Interviewer: One lysine stands out on this target, a positive charge at the edge of a patch made mostly of methionines, phenylalanines and other greasy side chains. The target is an SRPBCC family protein from Nocardia, and the binder is a 64-residue miniprotein built from four helices.
The target: MVEPIRRTLTISAPPAQVLSVVTDFENYPKWQKEVESAEVLDRDEQGRPLRAKMTAVAMGMKTSYEIAVTYSDGGVEWHLVEADSMTQNDTKYAARENGAGGTDLDCEMLLGLKFNLPEFMMKQIIAKGVNDNLKAIKKVAEAG
The starting binder: DDDDDEDLFSDEQFDELADIFKKGQETNDEKAMLRSILKFLAKRNPKAYRKFKKVFPEIDYGPQ

Backbone model:
Amino acid sequence: MVEPIRRTLTISAPPAQVLSVVTDFENYPKWQKEVESAEVLDRDEQGRPLRAKMTAVAMGMKTSYEIAVTYSDGGVEWHLVEADSMTQNDTKYAARENGAGGTDLDCEMLLGLKFNLPEFMMKQIIAKGVNDNLKAIKKVAEAG
Amino acid sequence: DDDDDEDLFSDEQFDELADIFKKGQETNDEKAMLRSILKFLAKRNPKAYRKFKKVFPEIDYGPQ
Repeated sequence: MVEPIRRTLTISAPPAQVLSVVTDFENYPKWQKEVESAEVLDRDEQGRPLRAKMTAVAMGMKTSYEIAVTYSDGGVEWHLVEADSMTQNDTKYAARENGAGGTDLDCEMLLGLKFNLPEFMMKQIIAKGVNDNLKAIKKVAEAG
Repeated sequence: DDDDDEDLFSDEQFDELADIFKKGQETNDEKAMLRSILKFLAKRNPKAYRKFKKVFPEIDYGPQ
């Protein structure tokens, strides 16, 4: 049974800017090295992505998947629609003002892959990818 | 699922594992990949080696 990964990261940028970076899937390949390509398939009236198709290379292993994205006040989440080797991707971000003009970004992720590796290694690989992804989001959001 | 799962591998070890995983996917040779992982763990991470061997006791590495 897979357990969710929960992280909180302090980012020196406003919440709306942080969430904009999180959901800017088309530009992920420019700064998130594990994402090889990304295509937004549908957008809401505000231009925010609703569906995205991603090709990622995690730990050298290539996987392609599609997600459906929903938005809430101060947050975003997505779920897996279709994938070649990913079995689960339930991702939730919540961006909270931290009182200093920045953001405390809460992340909860349930990620599953059907690679034939021991569970303890899959957990390490997933945690590494999550941590690297969050660091990249922070760097991009703070640079803008 | 114990408390020592976190930070089992260093960043350098993840990079080395990624090379093994990439080659395994490119060659589509799962057993060769698992042998390479086991060989790497035996040298670089004895704790992970024992855990890996417990899951795949039939996998051996190196020339026989």
What holds the two together at the outset?

Designer: Nothing here is measured: the structures and the outcomes are all computed. In the model, that lysine is the target's Lys128, and the binder's Asp11 forms a salt bridge with it. Around that pair, binder residues Phe9, Phe14, Leu17, Phe21 and Phe52 cover a surface that includes the target's Met59, Met61, Phe120, Met121 and Ile125. The backbones of Asp5 and Leu8 hydrogen-bond to Gln124. This design is the first baseline.

Interviewer: Take p.Asp7Pro, p.Leu17Glu, p.Glu30Lys and p.Phe52Leu together. Would the binder bind better or worse after these edits?

Designer: Far worse, by prediction, so the baseline stays. Before the edits, Leu17 on helix 2 rests against the target's Met121, Phe52 on helix 4 covers Pro118, Phe120 and Met121, and Glu30 hydrogen-bonds to Asn116. Asp7 only grazes Gln124. Afterwards the model finds no binding pose it can trust, so the new contacts can't be read. One likely contributor is the charge that p.Leu17Glu sets against a greasy methionine.

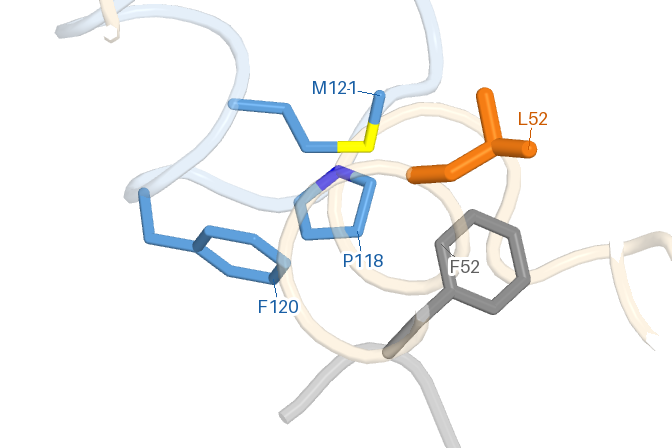
Close-up of p.Phe52Leu, old side chain gray and new one orange, laid onto the earlier design's pose beside the target's Pro118, Phe120 and Met121 in blue. These views use one predicted model apiece and draw its polar contacts as dashes; the description keeps to bonds found in a majority of the models.

Interviewer: Next come p.Asp5Phe, p.Phe14Ala, p.Leu17Val and p.Lys51Leu. Does this variant gain or lose affinity for the target?

Designer: It is predicted to lose a great deal, and the baseline is unchanged. Phe14, on helix 2, starts out against Met59, Gln124, Ile125 and Lys128, while Lys51 lies along Phe120. Again no dependable pose comes back. Alanine is much smaller than phenylalanine, so p.Phe14Ala probably leaves a gap, though the four edits can't be separated.

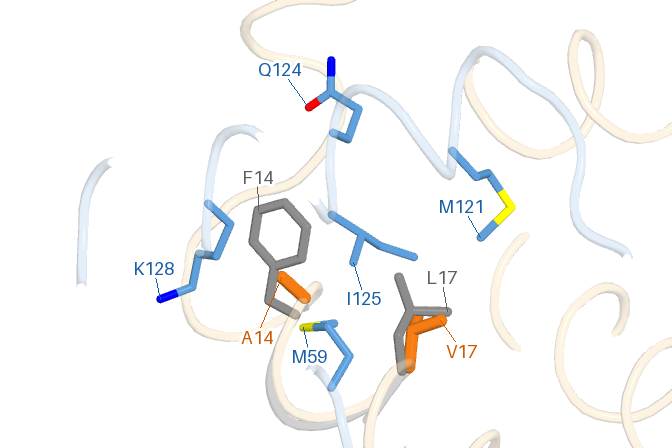
Close-up of p.Phe14Ala and p.Leu17Val, laid onto the earlier design's pose, with the target's Met59, Met121, Gln124, Ile125 and Lys128.

Interviewer: Evaluate p.Asp1Ser, p.Asp11Glu and p.Leu41Phe: better binder, worse binder, or equivalent?

Designer: Better binder, according to the prediction, and it becomes the new baseline. Glu11 keeps the salt bridge to Lys128, although it also comes near the target's Asp132, a like charge. On helix 3, Leu41 has no steady contact, whereas Phe41 reaches Met121. Residue 1 touches nothing before or after. Some contacts go: Phe9 and Leu17 let go of Met121, and Phe14 of Ile125. The added aromatic surface at 41 may help, but the edits arrive together.

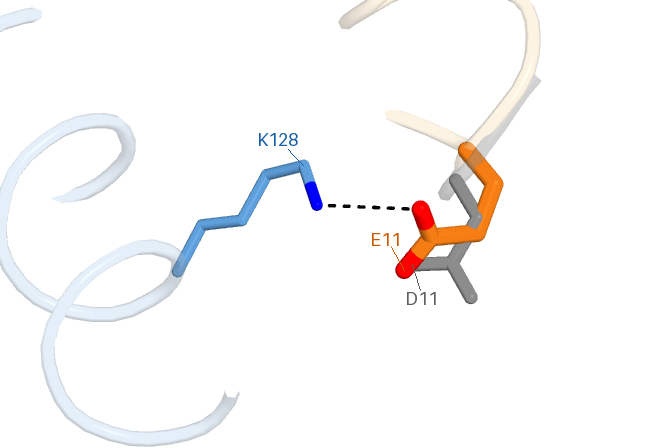
Close-up of p.Asp11Glu with the target's Lys128.

Interviewer: On that new baseline, does the set p.Asp7Leu, p.Leu8Gln, p.Phe21Tyr and p.Lys51His make this a better binder?

Designer: No, a much worse one in the computed ranking, so it is dropped. Leu7 gains contact with Phe120 and a backbone hydrogen bond to Gln124, but Gln8 gives up just those interactions. Tyr21 stays against Met59, Met61 and Leu117 and adds Phe115, yet leaves Met121 and Ile125. His51 still meets Phe120. Nearby, Gln25 loses its hydrogen bond to the backbone of the target's Lys62. Polar glutamine is probably a poor match for Phe120.

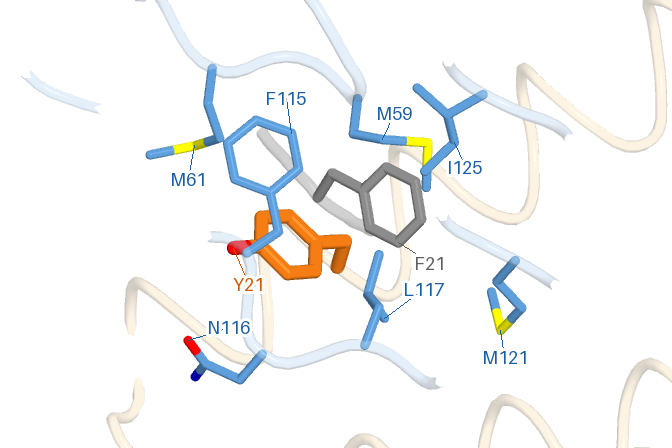
Close-up of p.Phe21Tyr among target residues including Met59, Met61, Phe115, Leu117 and Ile125.

Interviewer: Does the variant with p.Glu11Trp, p.Leu17Met, p.Ala48Tyr and p.Phe56Thr represent an improvement in binding to the target?

Designer: No, a large predicted regression, and the baseline holds. Trp11 lies against Ile125 and Lys128, but the salt bridge is gone. Tyr48 keeps Phe120 and adds a hydrogen bond to Gln124. Thr56 keeps Pro118 and loses Asn116, while residue 17 has only slight contact either way. The whole pose shifts, and Leu8 comes away from Phe120 and Gln124. Tryptophan has no negative charge to offer Lys128, which plausibly matters.

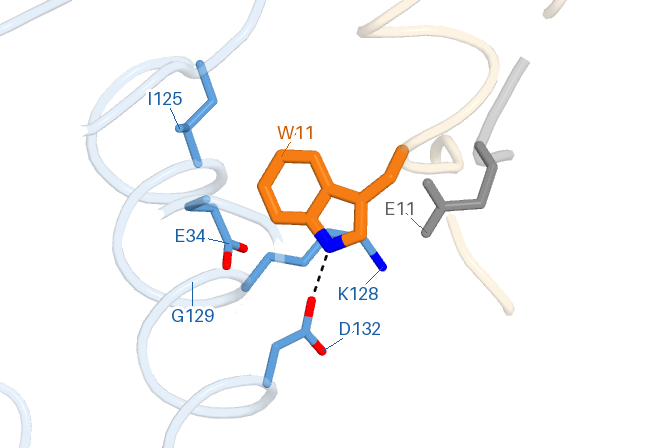
Close-up of p.Glu11Trp, with the old binder laid onto the new pose, near the target's Ile125, Lys128 and Asp132.

Interviewer: Now p.Gln13Thr, p.Arg44Lys, p.Ile59Leu and p.Tyr61Ala. Would the binder bind better or worse with these?

Designer: Better, the model predicts, and all four edits join the baseline. None of these positions has a steady target contact, before or after. The changes show up elsewhere: Phe9 now meets Phe120 and Met121, Phe14 regains Ile125, and Glu11 is no longer close to Asp132. Against that, Leu8 loses its contacts with Gln124, including the backbone hydrogen bond. How such distant edits bring this about, the contacts don't say.

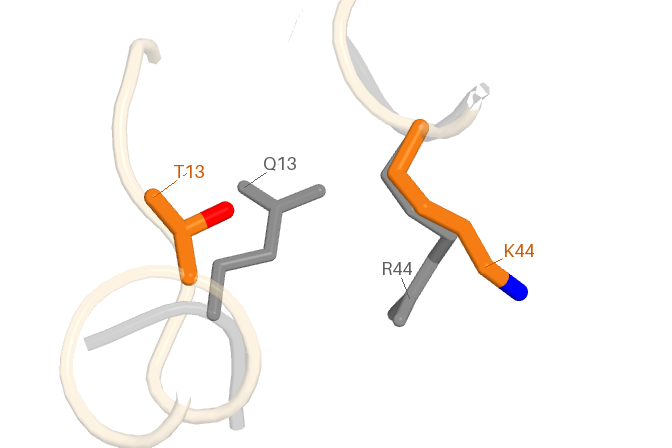
Close-up of p.Gln13Thr and p.Arg44Lys, with no target residue near enough to be drawn.

Interviewer: Tell me whether the variant with p.Glu30Leu, p.Lys47Arg and p.Phe56Leu gains or loses affinity.

Designer: It loses affinity, and by a wide margin, in the prediction; the baseline stands. Phe56, in the loop after helix 4, sits against Pro118, and Leu56 has no steady contact at all. Residue 30 is only loosely placed near Asn116 in either form, and residue 47 is clear of the target. Met33 also loses Phe115. Leucine is smaller than phenylalanine and not aromatic, which may be why Pro118 is left uncovered.

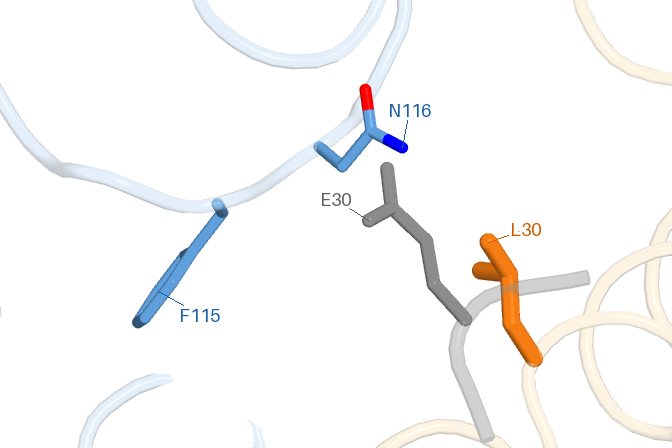
Close-up of p.Glu30Leu with the target's Phe115 and Asn116.

Interviewer: Evaluate p.Glu30Leu with p.Leu34Asn and p.Lys39Glu: better, worse, or equivalent?

Designer: A far worse binder, as modelled, so nothing carries forward. Yet the contacts look slightly richer. Leu30 settles against Phe115, Asn34 comes lightly within reach of Asn116 and Leu117, and Leu8 regains Gln124. Residue 39 touches nothing in either version. The contacts don't explain this result.

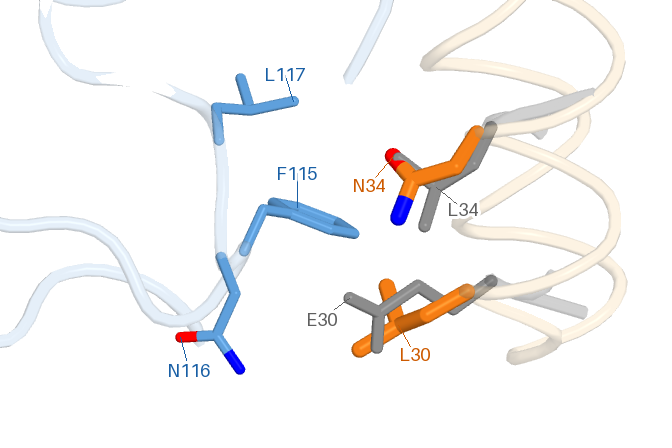
Close-up of p.Glu30Leu and p.Leu34Asn with the target's Phe115, Asn116 and Leu117.

Interviewer: Does combining p.Asp5Val, p.Ala18Gly, p.Phe21Leu and p.Met33Gln make a better binder?

Designer: No, a much worse one by prediction, and the baseline remains. Val5 keeps its backbone hydrogen bond to Gln124 and gains contact with Lys123 and Ala127. But Gly18 has only a faint hold on Met59, Leu21 gives up Met59 and Ile125, and Gln33 loses Phe115. New polar contacts, such as Glu6 with the target's Arg7, don't rescue it. The likeliest common thread is less greasy surface facing the target.

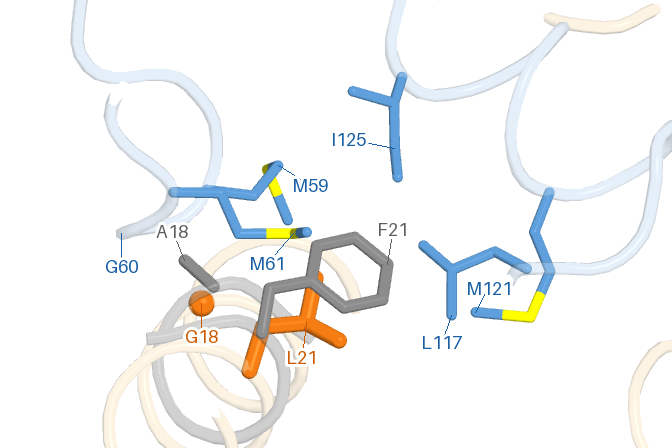
Close-up of p.Phe21Leu and p.Ala18Gly near target residues including Met59, Met61, Leu117 and Ile125.

Interviewer: Then p.Asp5Tyr, p.Phe14Trp, p.Leu17Lys and p.Val55Leu. Is this variant an improvement in binding?

Designer: No, a steep regression in the model, and the baseline is kept. It starts with Phe14 against Met59, Gln124, Ile125 and Lys128, Leu17 against Met121, and Val55 against Pro118. With the edits, the prediction can't place the binder reliably. Lysine puts a charge where Leu17 offers a greasy side chain to Met121, a plausible part of the trouble.

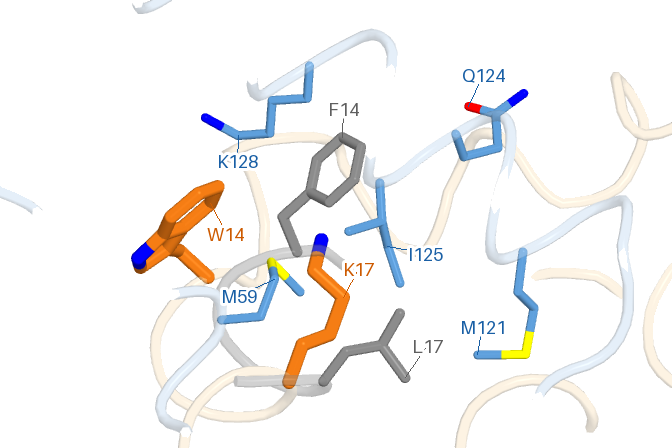
Close-up of p.Phe14Trp and p.Leu17Lys, laid onto the earlier design's pose, with the target's Met59, Met121, Gln124, Ile125 and Lys128.

Interviewer: What about p.Lys31Leu, p.Phe40Leu and p.Pro63Ala: better or worse?

Designer: Neither; predicted binding is about the same, and the baseline is retained. Residues 31 and 40 on helix 3, and 63 in the tail, have no steady contact with the target in either version. The one difference at the interface is that Leu8 picks up Gln124. With the edits clear of the target, little change is a reasonable result.

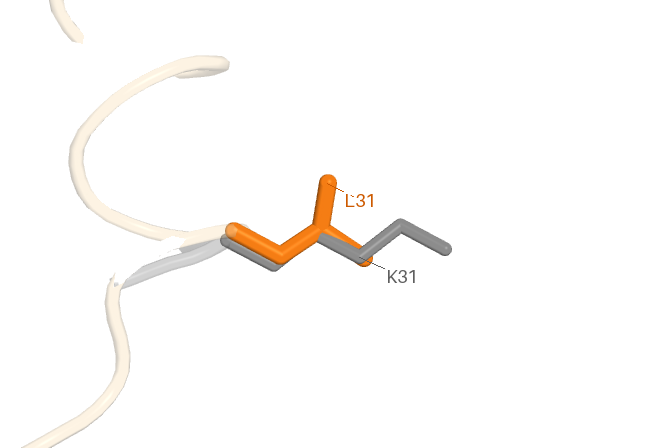
Close-up of p.Lys31Leu, with no target residue near enough to be drawn.

Interviewer: Does the variant with p.Asn28Gly, p.Glu30Leu, p.Leu34Asn and p.Asp60Asn gain or lose affinity?

Designer: It is predicted to lose affinity, plainly though not drastically, so the baseline stays. Leu30 keeps a loose contact with Asn116 but not Phe115, and Asn34 makes a faint one with Leu117. Residues 28 and 60 touch nothing. Glu6 gains a salt bridge with the target's Arg7 and Leu8 gains Gln124, while Met33 loses Phe115. That lost greasy contact may count, but the evidence is thin.

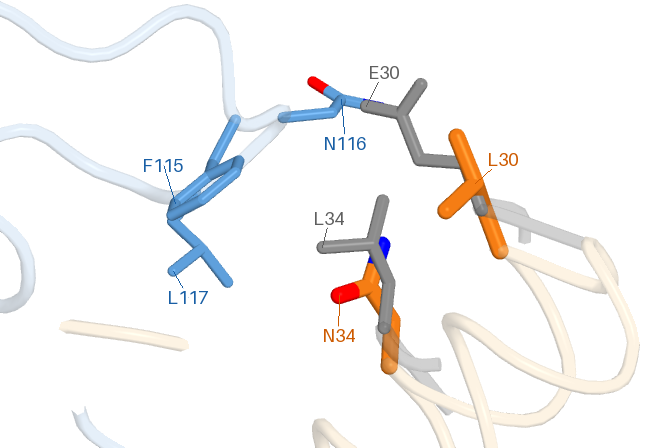
Close-up of p.Glu30Leu and p.Leu34Asn, from the variant with p.Asn28Gly, beside the target's Phe115, Asn116 and Leu117.

Interviewer: Evaluate p.Glu6Asp, p.Phe14Met, p.Phe41Leu and p.Phe56Ala.

Designer: A far worse binder, the prediction says, and the baseline is unchanged. Met14 holds Met59, Ile125 and Lys128 but loses Gln124. Leu41 has only a weak hold on Met121, Ala56 leaves Pro118, and Phe9 loses Phe120. Residue 6 hardly changes. Three aromatic rings disappear at once, probably too much to give up, though no single one can be blamed.

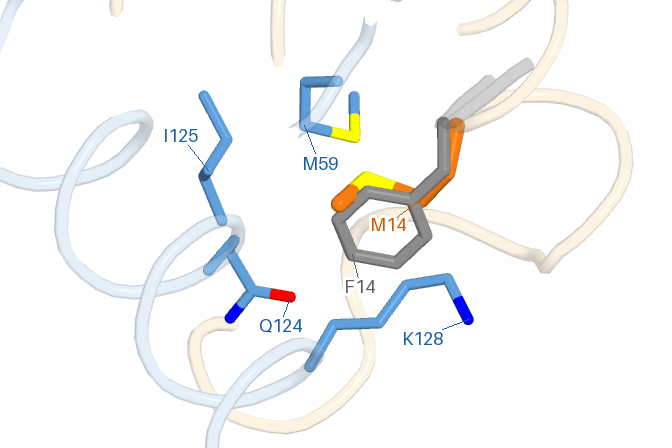
Close-up of p.Phe14Met with the target's Met59, Gln124, Ile125 and Lys128.

Interviewer: Do p.Glu6Gln, p.Phe9Gln, p.Glu30Ser and p.Lys51Met make this a better binder?

Designer: No, a much worse one in the model, and the baseline stands. Phe9, between helices 1 and 2, covers Phe120, Met121 and Gln124; Gln9 keeps only a slight contact with Gln124. Residues 6 and 30 lose the little they had, Met51 still meets Phe120, and Leu8 loses it. A polar side chain in place of Phe9 probably suits this greasy spot badly.

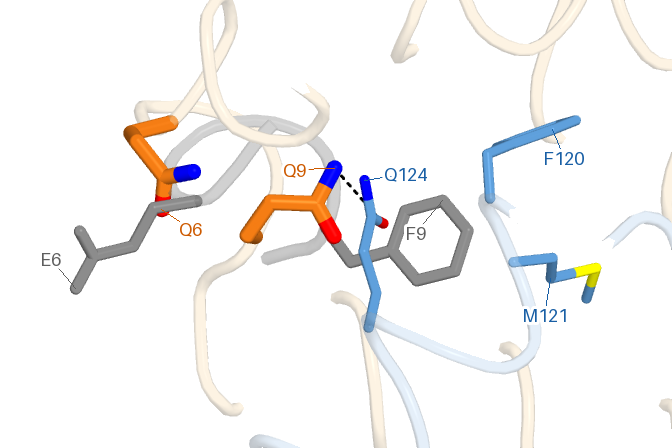
Close-up of p.Phe9Gln and p.Glu6Gln with the target's Phe120, Met121 and Gln124.

Interviewer: Is there an improvement with p.Lys22Pro, p.Lys51Leu and p.Val55Ala?

Designer: No, a severe predicted regression, so the baseline is kept. Lys22 normally lies against Gly60, Lys51 against Phe120 and Val55 against Pro118. No trustworthy pose survives the edits. Proline tends to disrupt a helix, and residue 22 lies within helix 2, so that edit is a reasonable suspect, not a proven one.

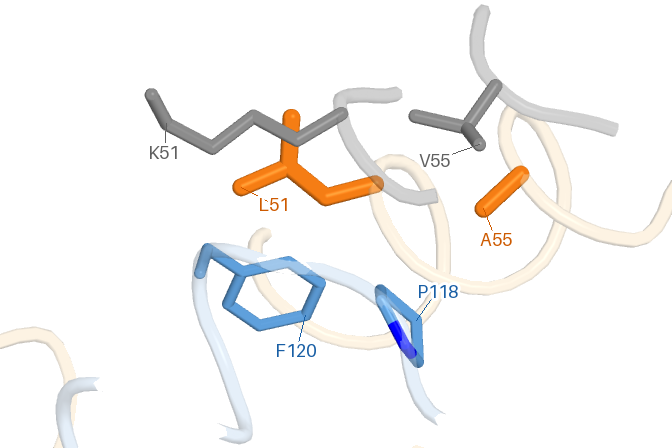
Close-up of p.Lys51Leu and p.Val55Ala with the target's Pro118 and Phe120.

Interviewer: And p.Phe9Tyr, p.Phe14Tyr, p.Ile37Thr and p.Phe52Gln: would binding be better or worse?

Designer: Far worse, by prediction, and the baseline doesn't move. Phe9, Phe14 and Phe52 cover much of the greasy patch, and Ile37 on helix 3 adds contact with Met121. The model loses the pose once they change. All four edits add polar groups to a largely nonpolar surface, which is the likely problem.

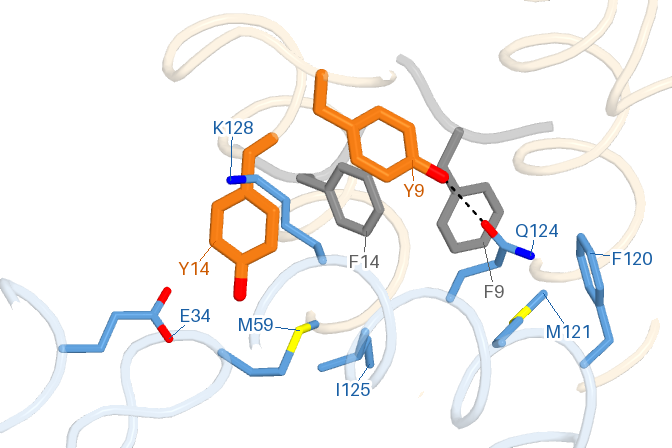
Close-up of p.Phe14Tyr and p.Phe9Tyr near target residues including Met59, Phe120, Met121, Ile125 and Lys128.

Interviewer: Which design comes out best overall?

Designer: The baseline set by p.Gln13Thr, p.Arg44Lys, p.Ile59Leu and p.Tyr61Ala, which also carries p.Asp1Ser, p.Asp11Glu and p.Leu41Phe. It is predicted to bind far better than the starting design.
The final binder: SDDDDEDLFSEETFDELADIFKKGQETNDEKAMLRSILKFFAKKNPKAYRKFKKVFPELDAGPQ

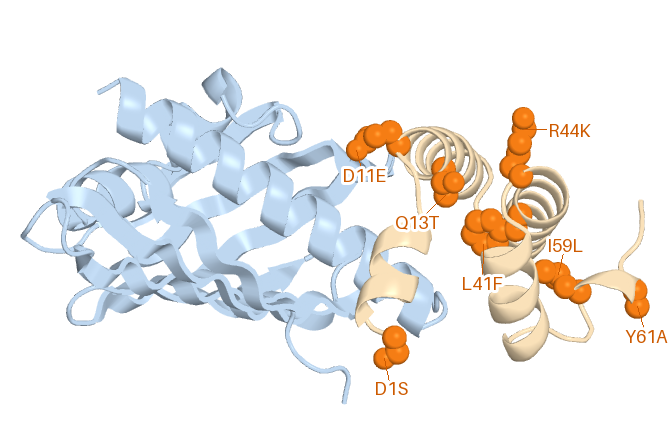
The whole final complex, target pale blue and binder pale orange, with the side chains that differ from the start as orange spheres.

Interviewer: So what does this target want from a binder?

Designer: The predictions favor a greasy, largely aromatic face with one well-placed negative charge. Phenylalanine is the side chain to keep at 9, 14, 21, 52 and 56, facing Met59, Met61, Pro118, Phe120, Met121 and Ile125. Every replacement tried there sits in a variant that ranks far worse, even tyrosine, tryptophan, leucine or methionine. Leucine at 17 follows the same pattern, and phenylalanine at 41 appears in a gain, with its return to leucine in a loss.

At 11, keep an acid for Lys128; both aspartate and glutamate make that salt bridge. Small alanine at 18, methionine at 33, isoleucine at 37 and valine at 55 are also best left alone. So is lysine at 51, even though histidine and methionine keep its contact with Phe120.

Avoid charged or polar side chains against the greasy patch, and proline within helix 2. Don't judge by contact count alone, since some variants gain contacts and still rank lower. Positions away from the target, such as 13, 31, 40, 44, 59, 61 and 63, tolerate the edits tried, and some of those edits come with gains. Every variant combines several edits, so these are patterns across groups, not verdicts on single residues.